Fitting a nanobody to a PilZ domain-containing protein

This site on a PilZ domain-containing protein from Methylobacterium poses a mixed chemical problem. Two phenylalanines, a tryptophan and a methionine share the surface with several acidic residues and a pair of arginines. A binder has to cover nonpolar groups without stripping water from charges it cannot pair.

The target sequence is: MSDGRRTSPRSNAFIFGQLHPGSEGAPVECMVWDISSDGAMIEVPDQDAVPDRFSLTLPEDDAPRNATVIWRTGRRLGLRF

The starting nanobody (VHH) is: EVQLVESGGRLVRTGGSLRLSCAASGLTGSDYHMSWFRQAPGKEREVVADISVSTGSTWHADFVKGRFTISRDNAKNTVYLQMNSLKPEDTAVYYCARFRLTSSGIDYHWGQGTQVTVSS

Here is the predicted structure of the unmutated complex.
């Protein structure tokens, strides 16, 4: 299922975040299930509302992260940062 | 109206086992999660484990992996937390929660908690 090579260990997470689909797009609530410096797996309420690239805001981060979707399954997305 | 009632908390010795139950009523659909959280005195509430009702996928916090297991009985709308190899650090009030991720926000419901005390 994964299309990419993961270079950093992922840790379990339980983090509610927001993704921003574009400069004027409404934020979308998401749940981060695992995360590393290189990527994450997240869950979203509606797969169709999420573009292939977006900005991800997490409560513990000082600044948003740029994210690229590398795979989609159901309501889950694999992300590269 | 969503109602969550935890049960099963009690005093146990270090190394012991305990199973918590969370009986849910008033839930509709299956696009939500059921979770266990805990809160020790003077500490913030922390997530312990989660299960997706629609897929059955489970998640456990690293500090309980290999010791605690979340599960669900679909027929009874009941979620369990099996706790093995208990430590004094596991002493806390354990809360059942339900959450649903929606396009407009996160919908939370909480139980009232059940006390687990682990003696040395």
């Amino acid at each position: 299922m994964s299309d990419g090579r993961r270079t950093s260990p992922r840790s379990n997470a339980f983090i509610f975040g927001q993704l921003h689909p574009g400069s004027e797009g409404a934020p979308v609530e998401c749940m981060v299930w695992d995360i590393s410096s290189d990527g994450a797996m997240i869950e979203v309420p509606d797969q169709d509302a999420v573009p292939d690239r977006f900005s991800l805001t997490l409560p513990e981060d000082d600044a948003p992260r740029n994210a690229t979707v590398i795979w989609r399954t159901g309501r889950r997305l694999g992300l590269r940062f | 109206e969503v109602q969550l009632v935890e049960s099963g908390g009690r005093l146990v010795r270090t190394g012991g086992s305990l199973r918590l139950s969370c009986a849910a009523s008033g839930l509709t659909g299956s696009d939500y999660h059921m979770s266990w959280f805990r809160q020790a005195p003077g500490k913030e509430r922390e997530v312990v484990a989660d299960i997706s009702v629609s897929t059955g996928s489970t998640w456990h916090a690293d500090f309980v992996k290999g010791r605690f297991t979340i599960s669900r009985d679909n027929a009874k709308n009941t979620v369990y937390l099996q706790m093995n190899s208990l430590k004094p650090e596991d002493t806390a009030v354990y809360y059942c929660a339900r959450f649903r991720l929606t396009s407009s926000g996160i919908d939370y419901h909480w139980g009232q908690g059940t006390q687990v005390t682990v003696s040395s």

Numbering runs sequentially along each chain and follows no antibody scheme. All structures and binding outcomes here come from computed models of the complex, and none is measured. Each step makes one or two substitutions in the best design so far and is compared with it.

Step 1 is G105Y in the binder's CDR3, where glycine only grazes the target's E29. The variant is predicted to bind far worse, and no reliable binding arrangement emerges. So faint an original contact does not explain the loss. Glycine stays.

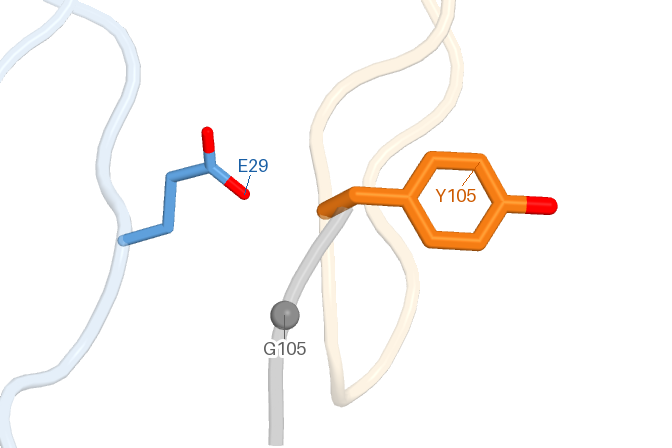
Binder substitution G105Y near target E29, with the old residue gray, the new side chain orange and the target blue. These views use one predicted model apiece and draw its polar contacts as dashes; the description keeps to bonds found in a majority of the models.

Step 2 combines L101W and T102L in CDR3. The leucine lies against the target's E29, C30, E43, V44 and P45, while the threonine brushes E29 and P45. Predicted affinity decreases sharply, and the pair is dropped. The model cannot place the binder with confidence. Tryptophan may be too bulky for the leucine's niche, but the two effects cannot be separated.

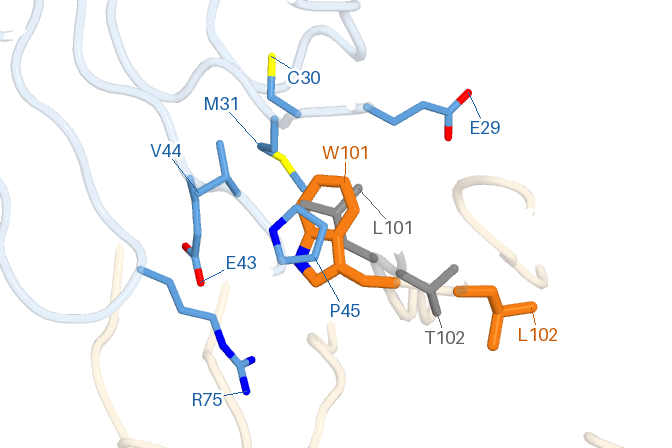
L101W and T102L with target E29, C30, M31, E43, V44, P45 and R75.

Step 3, F99I, changes a CDR3 ring that rests against the target's F14, F16 and W33. This is computed to be strongly unfavorable, leaving no dependable complex, so it is discarded. Isoleucine is also hydrophobic, but its smaller, branched side chain probably cannot span three aromatic residues.

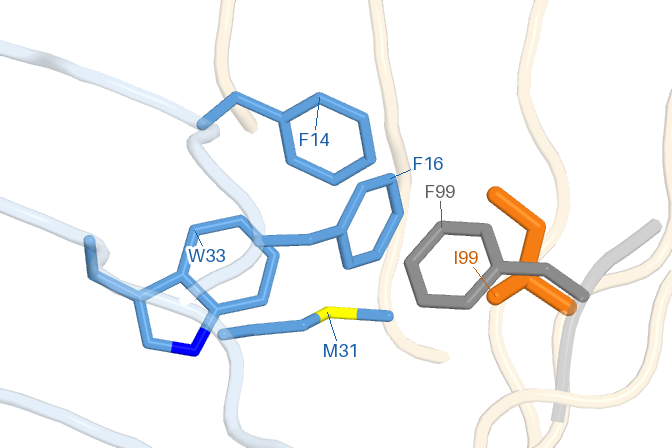
F99I with target F14, F16, M31 and W33.

Step 4, F99W, replaces the same ring facing target F14, F16 and W33. The variant is predicted to bind better, and W99 is carried forward. Tryptophan retains all three partners and adds the target's M31, while binder L101 now reaches target F16. The broader ring likely fills this nonpolar patch more completely.

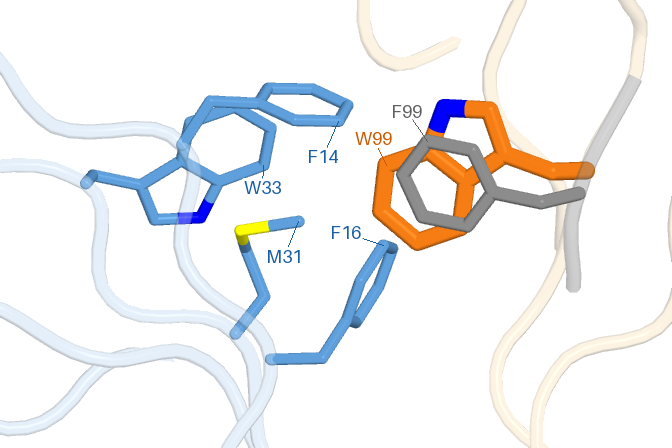
F99W with target F14, F16, M31 and W33.

Step 5 tries G105Y with W99 present, again replacing a glycine that grazes target E29. Predicted affinity is essentially unchanged, so glycine remains. Tyrosine also makes only marginal contact. Binder S103 gains a backbone-to-backbone hydrogen bond with E29 and binder I106 settles against that residue, with no evident net benefit.

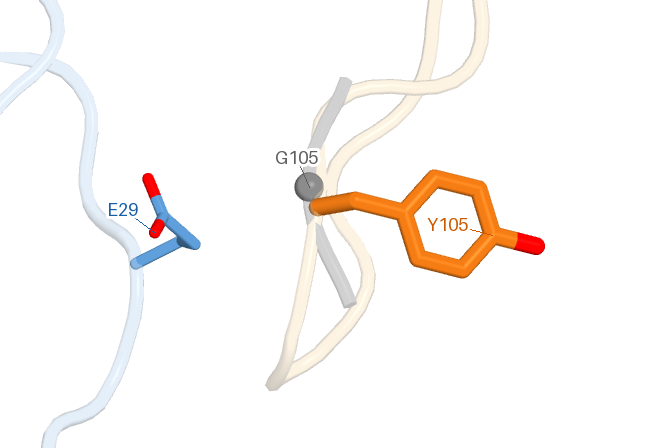
G105Y beside target E29.

Step 6 pairs D31W in CDR1 with W99M. The aspartate forms a salt bridge with target R75, and the tryptophan covers target F14, F16, M31 and W33. Together they are expected to hurt badly and are not kept. No convincing complex forms, which could reflect the missing charge pair, the missing ring or both.

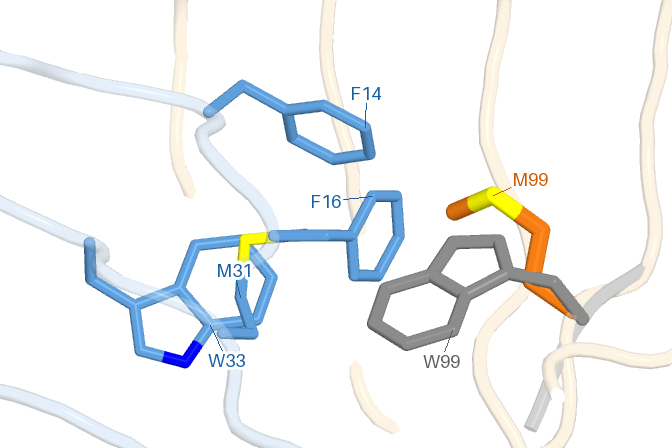
W99M overlaid on the earlier design's pose, with target F14, F16, M31 and W33.

Step 7 is W59L in CDR2. This tryptophan contacts the target's N12, A13, F14 and W33 and hydrogen bonds to the backbone of A13 and W33. The variant is predicted to bind much worse and is set aside. Its placement is uncertain, but leucine has neither the flat face nor the ring NH of tryptophan, and either could matter.

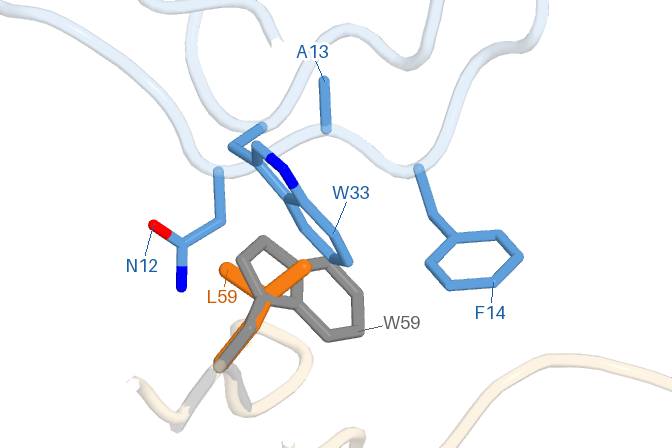
W59L overlaid on the earlier pose, with target N12, A13, F14 and W33.

Step 8 makes H33Y and L101N. The binder's CDR1 histidine leans on target W33 and hydrogen bonds to target E43, while the leucine touches target F16, E29, C30, E43, V44 and P45. Predicted affinity decreases steeply, and both original residues stay. There is no trustworthy pose to inspect. Burying a polar asparagine may be costly, as may fitting a larger ring in place of histidine.

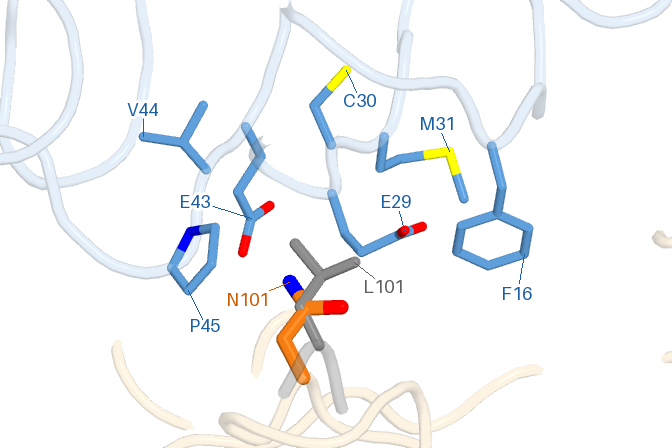
L101N overlaid on the earlier pose, with target F16, E29, C30, M31, E43, V44 and P45.

Step 9, H33K, changes only that histidine beside target W33 and E43. It is computed to be highly unfavorable, with no well-defined complex, and is dropped. Lysine could in principle pair with glutamate, so the result suggests that the compact ring and its hydrogen bond geometry count for more than positive charge.

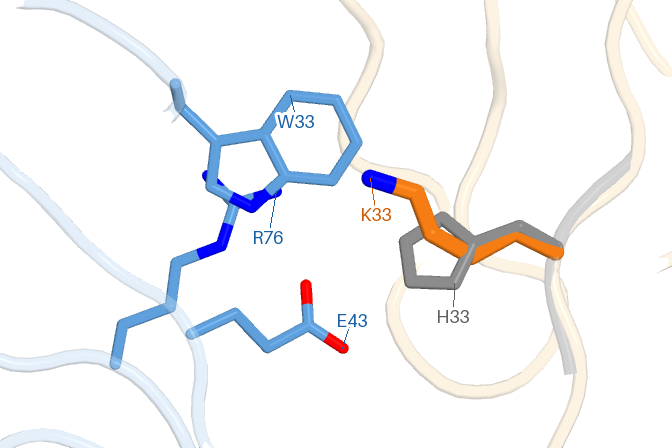
H33K overlaid on the earlier pose, with target W33, E43 and R76.

Step 10, W59K, returns to the tryptophan lying across target N12, A13, F14 and W33. The substitution is expected to hurt greatly, so W59 stays. The binder finds no clear position, plausibly because a flexible, charged chain is a poor replacement for a rigid ring against aromatic neighbors.

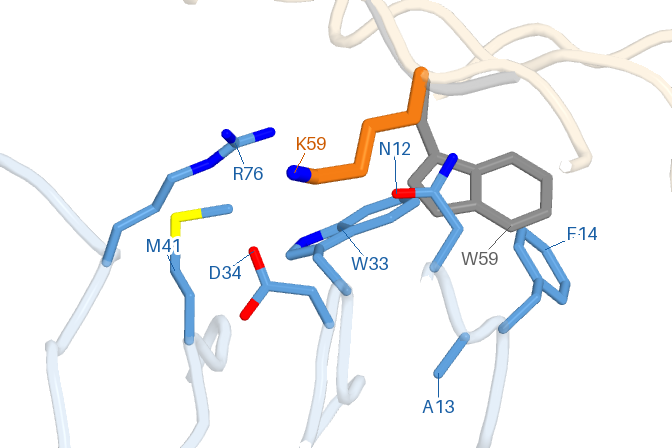
W59K overlaid on the earlier pose, with target residues including N12, A13, F14 and W33.

Step 11 is Y108E, at a CDR3 tyrosine resting on target F16. The variant is predicted to bind far worse and is discarded. No reliable pose results. Glutamate probably sacrifices ring packing while bringing a charge next to a nonpolar surface.

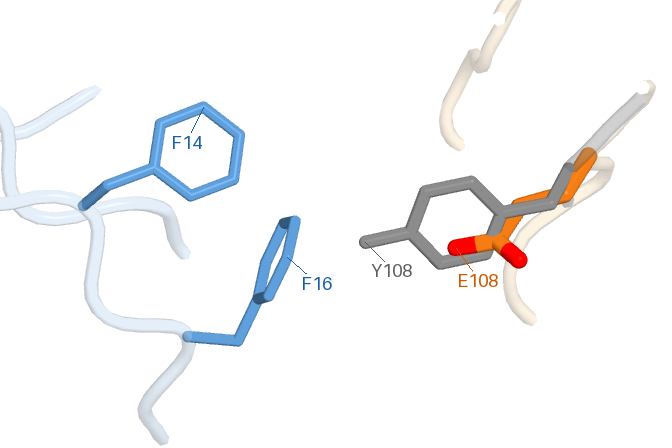
Y108E overlaid on the earlier pose, with target F14 and F16.

Step 12 combines T102L and S103R in CDR3. The threonine skims target E29, and the serine has no consistent target partner. Predicted affinity increases, and both join W99 in the best design so far. R103 forms a salt bridge with target D46, while L102 only brushes target E29 and P45. Binder W59 loses its hydrogen bond to the backbone of target W33. The new charge pair is a plausible explanation, although neither substitution is tested alone.

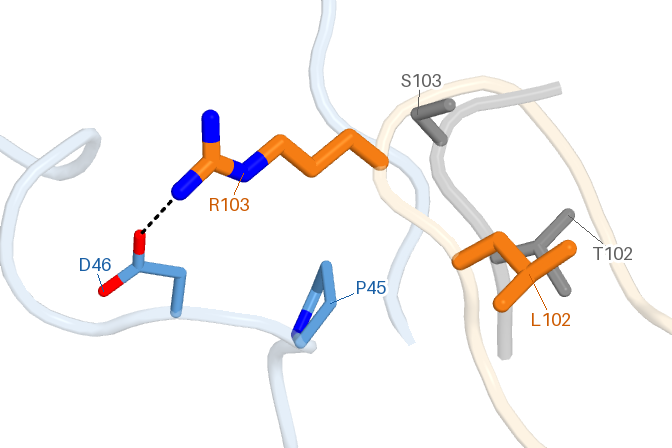
T102L and S103R with target P45 and D46.

Step 13, D50E, lengthens a CDR2 aspartate that sits against target F14 and W33. This is computed to be very unfavorable, and D50 is retained. The model gives no confident arrangement. Since the charge is unchanged, the extra methylene may crowd a closely packed spot.

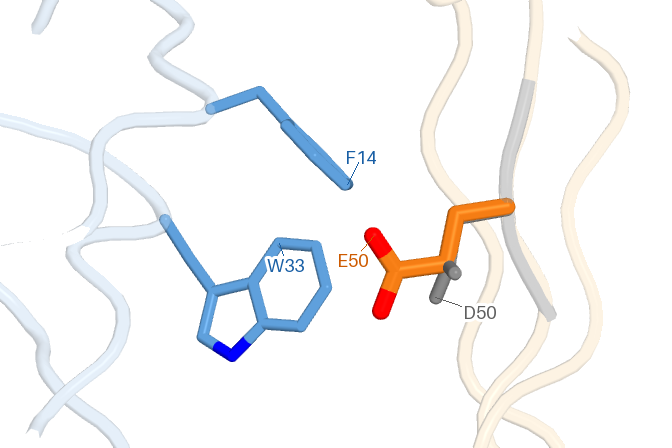
D50E overlaid on the earlier pose, with target F14 and W33.

Step 14 makes G105Y in the loop now carrying W99, L102 and R103, where glycine still just grazes target E29. The variant is predicted to bind better, and Y105 is kept. Tyrosine itself hardly touches E29, but binder R103 gains a backbone-to-backbone hydrogen bond with it and packs against target A49. Given three different outcomes for one substitution, the effect is probably indirect, through a loop shape that depends on neighboring residues.

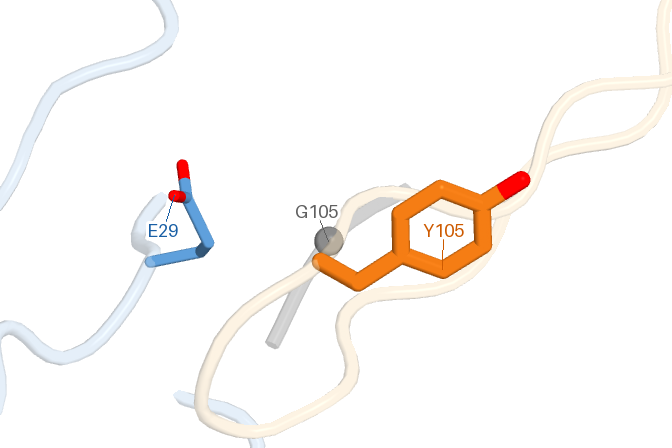
G105Y next to target E29.

Step 15 pairs W59F with L102W. The tryptophan covers target N12, A13, F14 and W33, hydrogen bonding to N12 and the A13 backbone, and the leucine lightly touches target E29 and P45. Predicted affinity decreases greatly, so neither is adopted. F59 keeps the packing partners but loses the hydrogen bonds, and W102 merely skims P45. Binder H33 also loses its hold on target E43, and binder L101 leaves target F16. These losses may outweigh new backbone hydrogen bonds from binder S104 and I106 to E29, though neither substitution can be blamed alone.

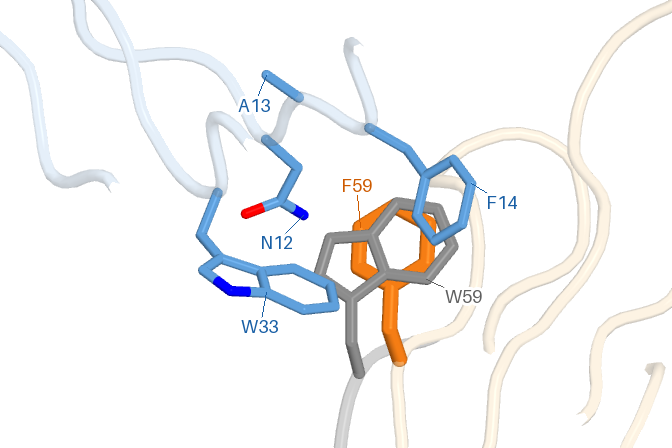
W59F with target N12, A13, F14 and W33.

Step 16 is S52Y, at a CDR2 serine with no steady target contact. It is expected to hurt severely and is not kept. Tyrosine barely reaches target R75. Binder W59 regains its hydrogen bond to the target's W33 backbone but loses the one to N12, while binder D50 and R103 lose packing on target F14 and A49, respectively. The added bulk may shift the interface while contributing little itself.

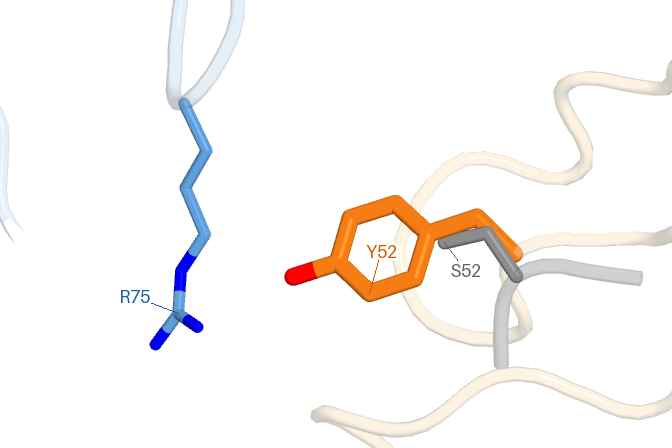
S52Y near target R75.

The best design overall comes from step 14 and carries F99W, T102L, S103R and G105Y. It is predicted to bind far better than the starting nanobody, with moderate confidence in the modeled interface.

Its sequence is: EVQLVESGGRLVRTGGSLRLSCAASGLTGSDYHMSWFRQAPGKEREVVADISVSTGSTWHADFVKGRFTISRDNAKNTVYLQMNSLKPEDTAVYYCARWRLLRSYIDYHWGQGTQVTVSS

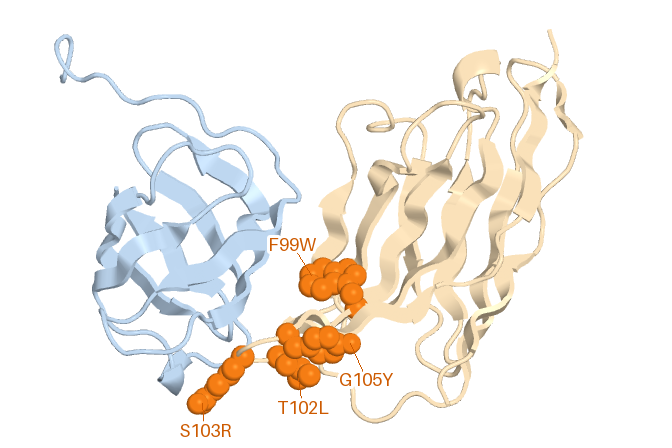
The whole final complex, with the target pale blue, the binder pale orange and side chains that differ from the start as orange spheres.

For this target, the predictions favor aromatic coverage of F14, F16 and W33. On the binder, that means tryptophan at 99, tyrosine at 108 and tryptophan at 59, which also hydrogen bonds to the target's N12 and A13. They favor keeping the compact binder residues H33, D50 and L101, although L101 is only changed in pairs. Around this core, the preferred model matches charges, binder D31 with target R75 and binder R103 with target D46, though neither pairing is isolated. Tyrosine at binder position 105 is expected to help only in the remodeled CDR3. The predictions argue against replacing the core rings with aliphatic or charged chains, lengthening binder D50, or placing a bulky ring at binder position 52.